# Side-chain replacements in a nanobody designed against a flavin reductase

The starting design was a 122-residue nanobody (VHH) modelled against a flavin reductase from *Micromonospora krabiensis*, whose sequence here may represent a single domain. All structures and binding outcomes were computed, not measured. Numbering is sequential along each chain and follows no antibody scheme.

Target: MVGPVPHTAQRPIWLCRECQEPWPCEPARLELQMQFRNGKASLAAYMAGYLTDAIGDMIKLLPDPNPAPDSQALFDRFIAWTNPSLHPDGGDR

Starting design: QVQLVESGGGVVQAGGSLRLSCAASGSTSSIIRSAWYRQAPGNVRRLVAAIIVKDGSINYEDSVRGRFTISRDNAENTVSLQMNSLKPEDTAIYYCNVVYFSASTRYFKPSWGQGTQVTVSS

Folding the sequences together gives this model.
């Protein structure tokens, strides 16, 4: 019996290695919130680096012309959950 | 939506060869990566080989490099895994996998085959 695999991103497809949901999946978000809980570093800034990587990977994988990126969806996926005060009611999708 | 059908599994002696094949149907033009995974008893499913559709780049697990070859047939939307110099430790259920772009959700999504057993006896 093998223990659980960490909820990390599979690049360049950006699916969770463990649950195959779009990364960051909910367990990954919770783990990252725990890692950054003391406020010594910005989780939002950390995730912005991943967003940049994900955009680059998506451009390379999708056929030309690429589907237009949905900037609100990308912000919601990578950034918005890191600080509930970025949305009026917190956790808005 | 992409559906996958694997074939080619079976029982072989150590040192033997098998060729696995996986046919994709449905929204096959949206496939961006094809792959083979395997799962031995008591272990997690692990990547064996993958091929990126757009640029043809290939990745292999270290333990199969030089023995296994992944290839994709443009005309038939099939991906194959040629397995040579088979060892008992290659015994596993082998799964075909694709990752495709879902226009309705705007996410990459996986699709999996049902798996095919490969058994290598010493």
């Amino acid at each position: 019996m093998v223990g659980p695999v960490p909820h990390t991103a599979q690049r360049p497809i950006w699916l969770c290695r463990e649950c195959q949901e779009p990364w960051p999946c909910e367990p990954a978000r919770l783990e990252l919130q725990m890692q950054f809980r003391n406020g010594k570093a910005s989780l939002a800034a950390y995730m912005a680096g991943y967003l940049t990587d994900a955009i680059g990977d998506m451009i390379k994988l999708l056929p030309d012309p690429n589907p237009a990126p949905d900037s609100q969806a990308l912000f919601d996926r990578f950034i918005a959950w890191t600080n509930p005060s970025l949305h009026p009611d917190g956790g808005d999708r | 939506q992409v559906q996958l059908v694997e074939s080619g599994g079976g029982v072989v002696q150590a040192g033997g060869s098998l060729r696995l094949s996986c046919a994709a149907s449905g929204s096959t033009s949206s496939i961006i990566r094809s792959a083979w995974y395997r799962q031995a008893p008591g272990n997690v499913r692990r990547l064996v080989a993958a091929i990126i559709v757009k640029d043809g780049s290939i990745n292999y697990e270290d333990s199969v490099r030089g023995r296994f070859t992944i290839s994709r047939d443009n005309a038939e939307n099939t991906v194959s895994l040629q397995m040579n110099s088979l060892k008992p430790e290659d015994t596993a259920i082998y799964y075909c996998n694709v990752v495709y772009f879902s226009a309705s959700t705007r996410y990459f999504k996986p699709s999996w085959g049902q798996g095919t057993q490969v058994t290598v006896s010493s």

The binder's I32 (CDR1), I52 and K54 (both CDR2) converged on target L61, while R33 (CDR1) lay against target I13. CDR3 supplied the remaining contacts, with V99, F101, Y107, F108 and P110 covering a largely nonpolar surface that included target I13, L15, P22, M58, L61, L62 and P67. Polar links ran from binder K54 to target L62 and D64, and from binder R106 to target A68.

## 1. R33L

R33L rendered the binder far less potent in the prediction. Arginine had rested on target I13, whereas the leucine candidate found no reliable pose. A purely hydrocarbon side chain seemed insufficient here, despite the nonpolar partner.

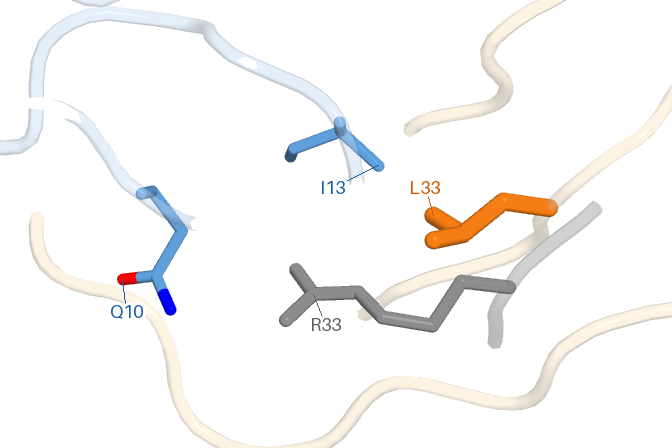
R33L near target Q10 and I13, with the old side chain gray, the new one orange and target residues blue. Here and below, any dashes link polar atoms that lie close in one sampled model; the description keeps to bonds found in a majority of the models.

## 2. F101Y

Following F101Y, the binder was predicted to bind about as tightly as before. Phenylalanine had touched target L62 and P67, and tyrosine kept only L62. The large aromatic ring probably preserved enough packing, but the replacement was not retained.

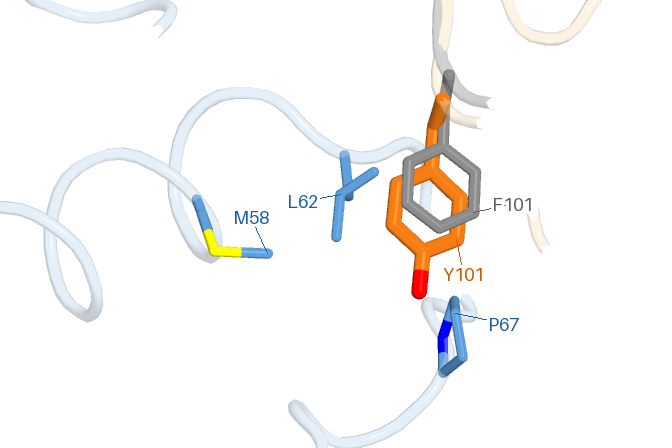
F101Y with target M58, L62 and P67.

## 3. K109P

K109P appeared inconsequential for predicted binding and was not kept. This CDR3 lysine had only grazed target L15, and proline made no consistent contact. The pose nevertheless shifted, bringing binder framework residues Y37 and R45 to target Q20 and V44 to target E18, while binder Y107 left target R77. These gains and losses may have cancelled.

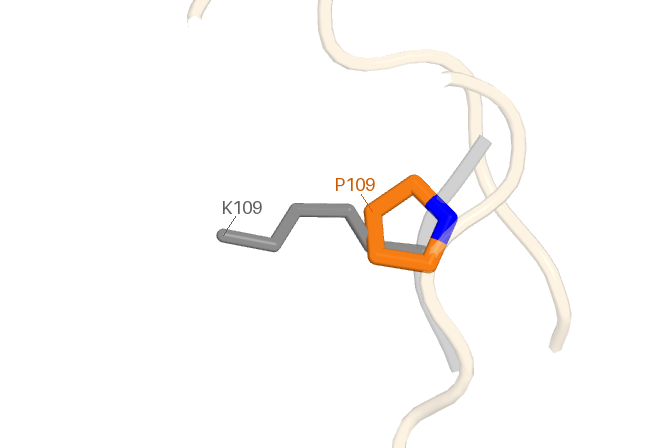
K109P with the old binder laid onto the new pose and no target residue close enough to draw.

## 4. I52N

Introducing I52N gave a large decline in predicted binding. Isoleucine had leaned on target L61, and with asparagine the complex could not be placed with confidence. A polar amide was presumably a poor partner for that leucine.

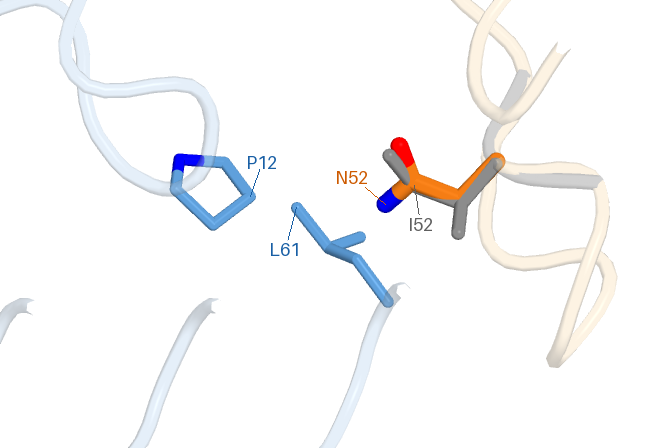
I52N laid onto the earlier design's pose, with target P12 and L61.

## 5. I32W

With I32W, the binder's computed affinity fell sharply. This isoleucine had also contacted target L61, and the tryptophan candidate yielded no dependable pose. The indole may have been too bulky for a spot where several binder side chains met.

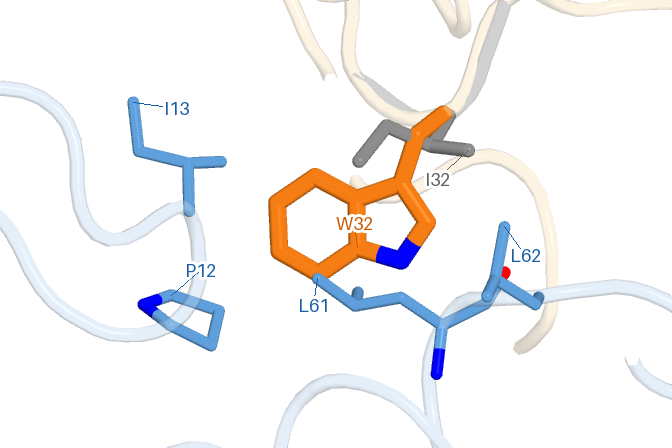
I32W laid onto the earlier design's pose, with target P12, I13, L61 and L62.

## 6. F108H

With F108H included, the binder was expected to underperform the best design so far. Phenylalanine had nestled among target I13, M58, L61 and L62, but histidine left the pose uncertain. Its polar ring was probably ill suited to these hydrophobic surroundings.

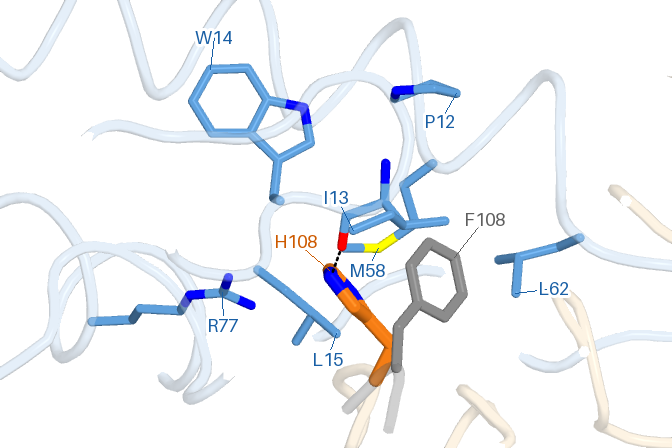
F108H with target P12, I13, W14, L15, M58, L62 and R77.

## 7. I52W

I52W rendered the binder less potent in the model. The isoleucine contact with target L61 gave way to an unresolved binding mode. Taken with I52N, this suggested that the position needed both nonpolar character and moderate size.

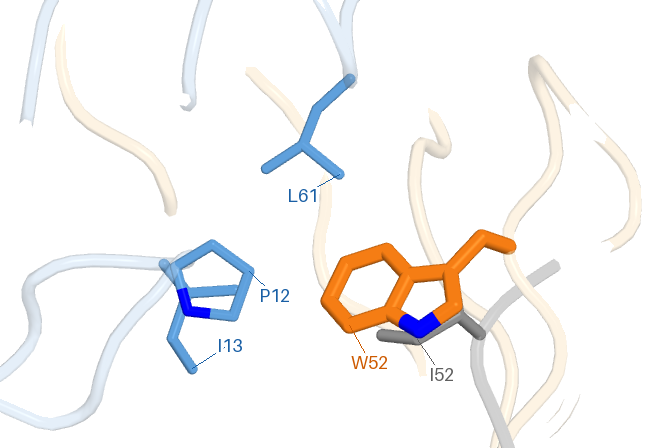
I52W with target P12, I13 and L61.

## 8. K54Y

Following K54Y, the binder was predicted to bind less tightly. Lysine had lain along target L61, hydrogen-bonded to the L62 backbone and formed a salt bridge with D64. Tyrosine gave no trustworthy pose, perhaps because it lacked the charge and flexibility for those links. The starting design remained the best so far.

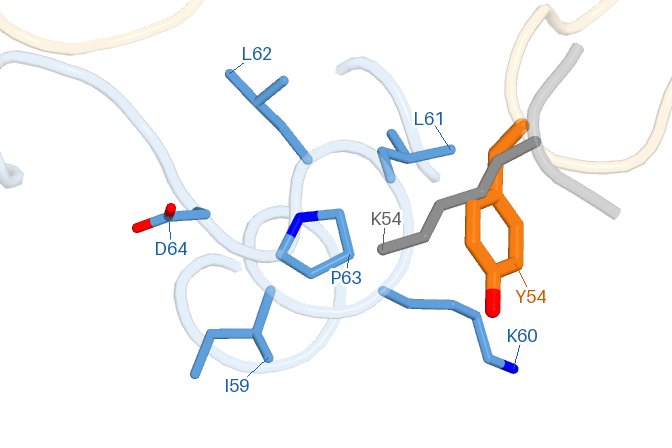
K54Y with target I59, K60, L61, L62, P63 and D64.

## 9. R33H

R33H appeared beneficial to predicted binding, and this candidate became the best design so far. Histidine touched target I13 as arginine had, but the pose moved. Binder Y37 and V44 settled against target Q20 and E18, respectively, and the binder's R45 backbone hydrogen-bonded to Q20. Meanwhile, binder V99 lost target L15, Y107 lost target P22 and F108 lost target I13.

The compact, polar ring may have suited the new seating. K109P had recruited the same framework contacts without benefit, however, so they did not fully explain the gain.

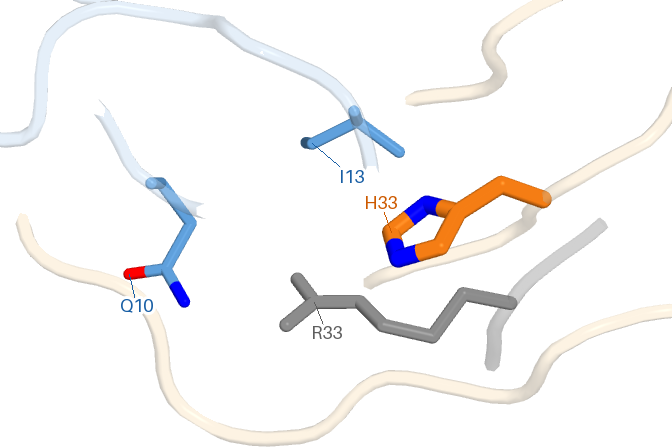
R33H with target Q10 and I13.

## 10. Y107D

Introducing Y107D improved predicted binding, and it was carried forward with R33H. In the shifted pose, tyrosine had lain against target M58, L74 and R77. Aspartate traded that packing for a salt bridge with R77, and binder F101 and R106 both gained contact with target P69. The new charge pair and loop packing apparently outweighed the losses, which included the salt bridge from binder K54 to target D64.

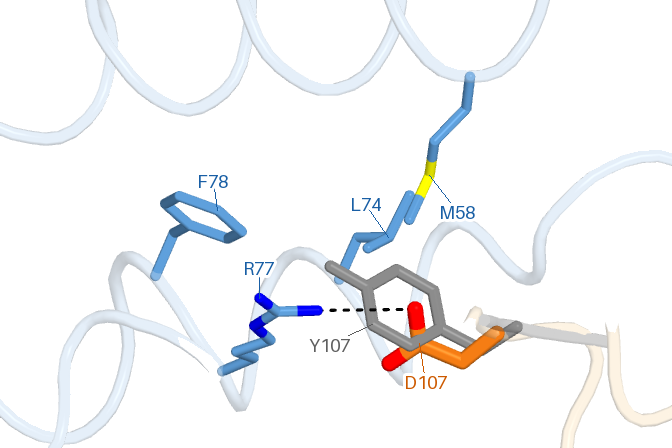
Y107D with target M58, L74, R77 and F78.

## 11. H33M

With H33M, computed affinity fell steeply, so histidine stayed. Methionine still reached target I13, but a hydrogen bond from binder R45 to target Q20 disappeared. As with leucine, nonpolar character seemed insufficient, and position 33 may have influenced how the framework met the target.

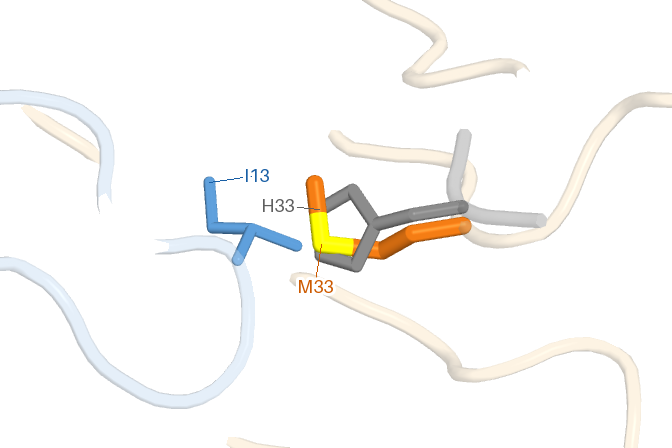
H33M with target I13.

## 12. F108I

With F108I included, the binder was expected to track the best design so far closely, and the replacement was not adopted. Phenylalanine had contacted target M58, L61 and L62, while isoleucine reached only M58. New contacts from binder I32 to target L62 and from binder L47 to target Q10 may have compensated. Set beside F108H, this suggested that hydrophobicity mattered more than a ring.

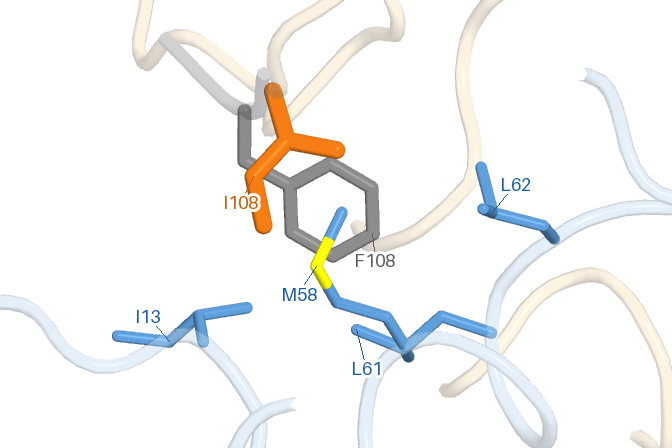
F108I with target I13, M58, L61 and L62.

## 13. R106G

R106G rendered the binder more potent in the prediction and joined R33H and Y107D in the best design so far. Arginine had lain against target P67, P69 and D70, forming both a salt bridge and a backbone-to-backbone hydrogen bond with D70. Glycine kept only the backbone bond. The contacts did not explain the gain, although glycine's flexibility may have eased strain in CDR3.

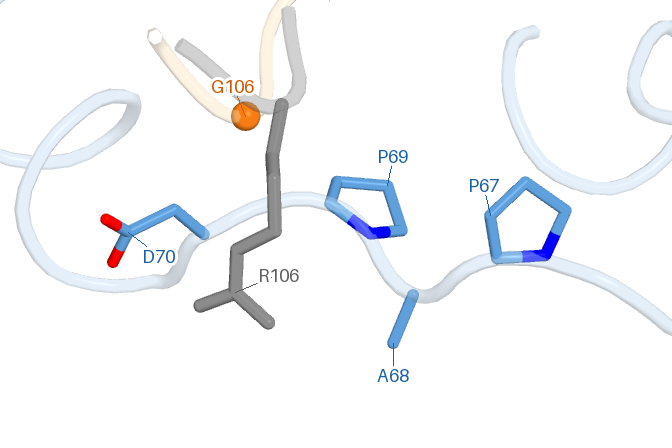
R106G with target P67, A68, P69 and D70.

## 14. H33R

Following H33R, a return to the original residue, the binder was predicted to bind less tightly. Both side chains touched target I13, so the contacts offered no explanation. Histidine's advantage had nonetheless persisted after the changes to CDR3, and it was kept.

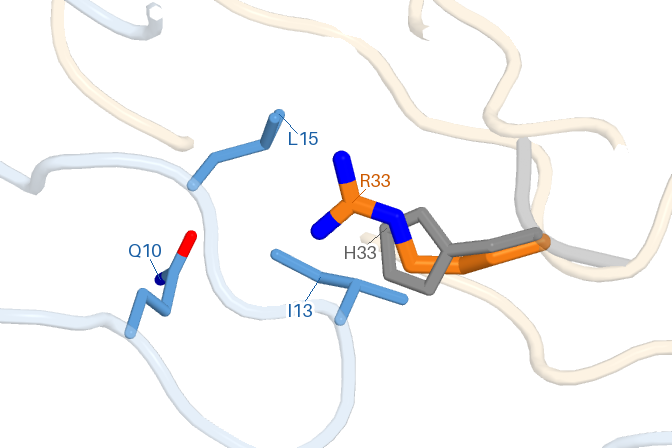
H33R with target Q10, I13 and L15.

## 15. F101I

F101I appeared strongly detrimental to predicted binding. Phenylalanine had spanned target L62, P67 and P69, whereas isoleucine reached only L62. The backbone hydrogen bond between binder G106 and target D70 was also lost. The broad ring had probably helped hold CDR3 against this proline-rich target loop.

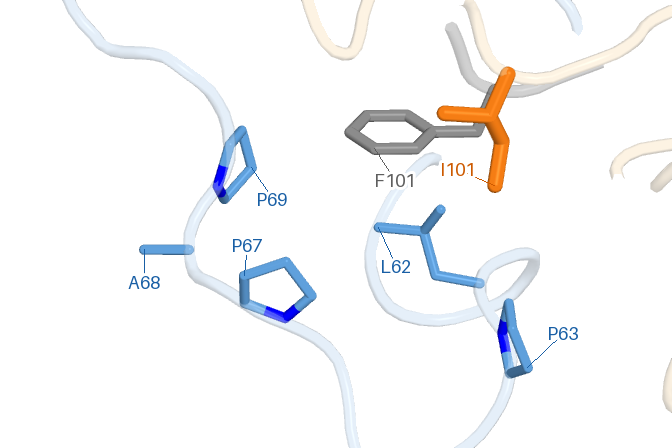
F101I with target L62, P63, P67, A68 and P69.

## 16. F101H

Introducing F101H gave a large decline in predicted binding. Histidine likewise kept target L62 and lost both prolines, so a smaller, more polar ring seemed inadequate. Only tyrosine had been tolerated in place of phenylalanine, and that was in the starting design, before this position contacted target P69.

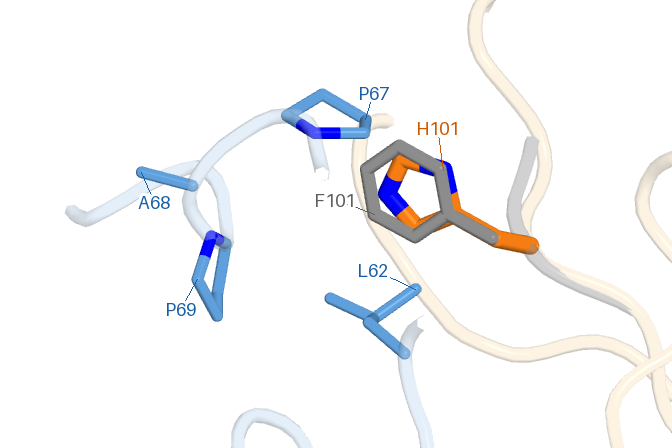
F101H with target L62, P67, A68 and P69.

## 17. T105W

With T105W, computed affinity held steady, and threonine was kept. Both side chains only brushed target D70 and A73. This CDR3 position probably lay at the rim of the interface, where extra bulk found little to engage.

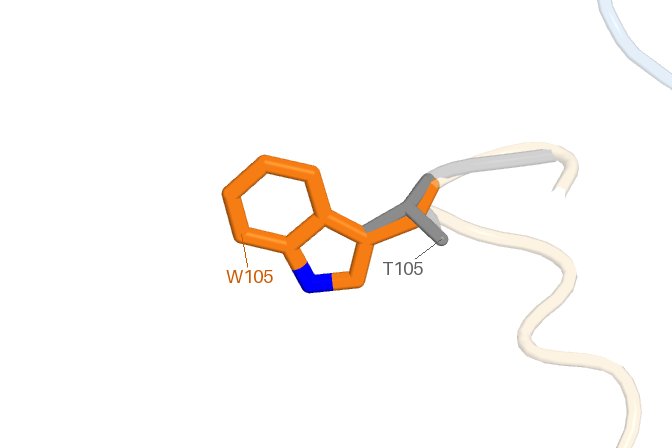
T105W, with no target residue close enough to draw.

## 18. P110W

With P110W included, the binder was expected to underperform the best design so far, and the replacement was dropped. Tryptophan kept proline's contacts with target L15 and P22, added R77 and hydrogen-bonded to the I13 backbone. However, a hydrogen bond from binder R45 to target Q20 was lost. Added bulk or the loss of proline's rigidity may have cost more than the new contacts supplied.

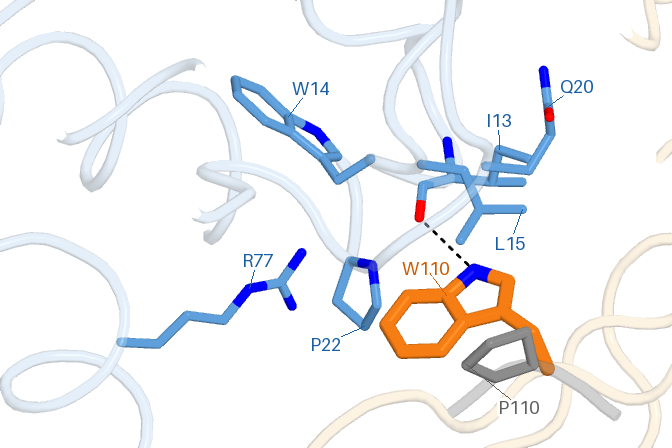
P110W with target I13, W14, L15, Q20, P22 and R77.

## 19. D107E

D107E rendered the binder far less potent in the model and was not kept. Aspartate had paired with target R77, but glutamate made no lasting target contact, and binder F101 lost target P69. With the charge unchanged, the extra methylene probably put the carboxylate out of position.

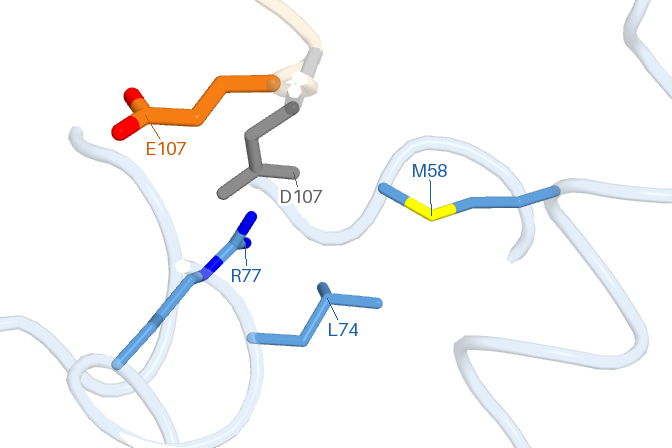
D107E with target M58, L74 and R77.

## The overall best design

The best design carried R33H, R106G and Y107D. It had a confidently modelled interface and was predicted to bind far better than the starting design.

Final design: QVQLVESGGGVVQAGGSLRLSCAASGSTSSIIHSAWYRQAPGNVRRLVAAIIVKDGSINYEDSVRGRFTISRDNAENTVSLQMNSLKPEDTAIYYCNVVYFSASTGDFKPSWGQGTQVTVSS

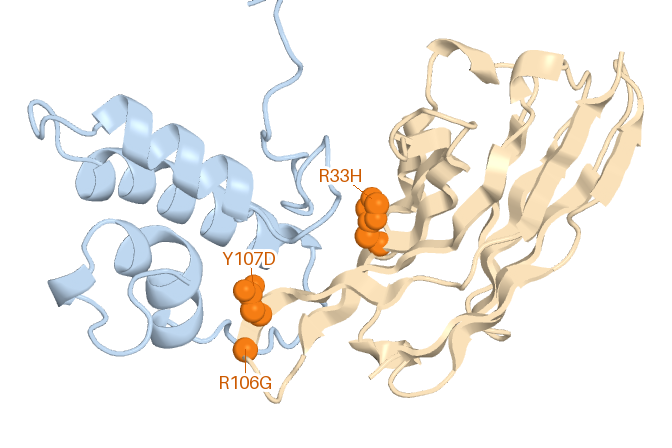
The whole final complex, with the target pale blue, the binder pale orange and side chains that differ from the start as orange spheres.

## What the predictions favor for this target

The predictions favored nonpolar coverage of target M58, L61 and L62, supplied by isoleucines at binder positions 32 and 52 and a hydrophobic residue, phenylalanine or isoleucine, at 108. A large aromatic ring at binder position 101 suited target L62, P67 and P69, while binder V99 and P110 covered target I13, L15 and P22.

The polar preferences were specific. Histidine was the best residue tried at binder position 33, beside target I13. Aspartate at 107 paired with target R77, glycine at 106 kept a backbone bond to target D70, and lysine at 54 bonded to the backbone of target K60 and L62. The framework also took part, with binder Y37, R45 and W112 meeting target Q20, and binder V44 and R46 meeting target E18, the latter through a salt bridge.

The predictions disfavored tryptophan at binder positions 32, 52 and 110, and polar replacements at 52 and 108. They also argued against leucine or methionine at 33, tyrosine at 54, isoleucine or histidine at 101 and glutamate at 107. Overall, they favored side chains of the right size, length and polarity over those that simply added contacts.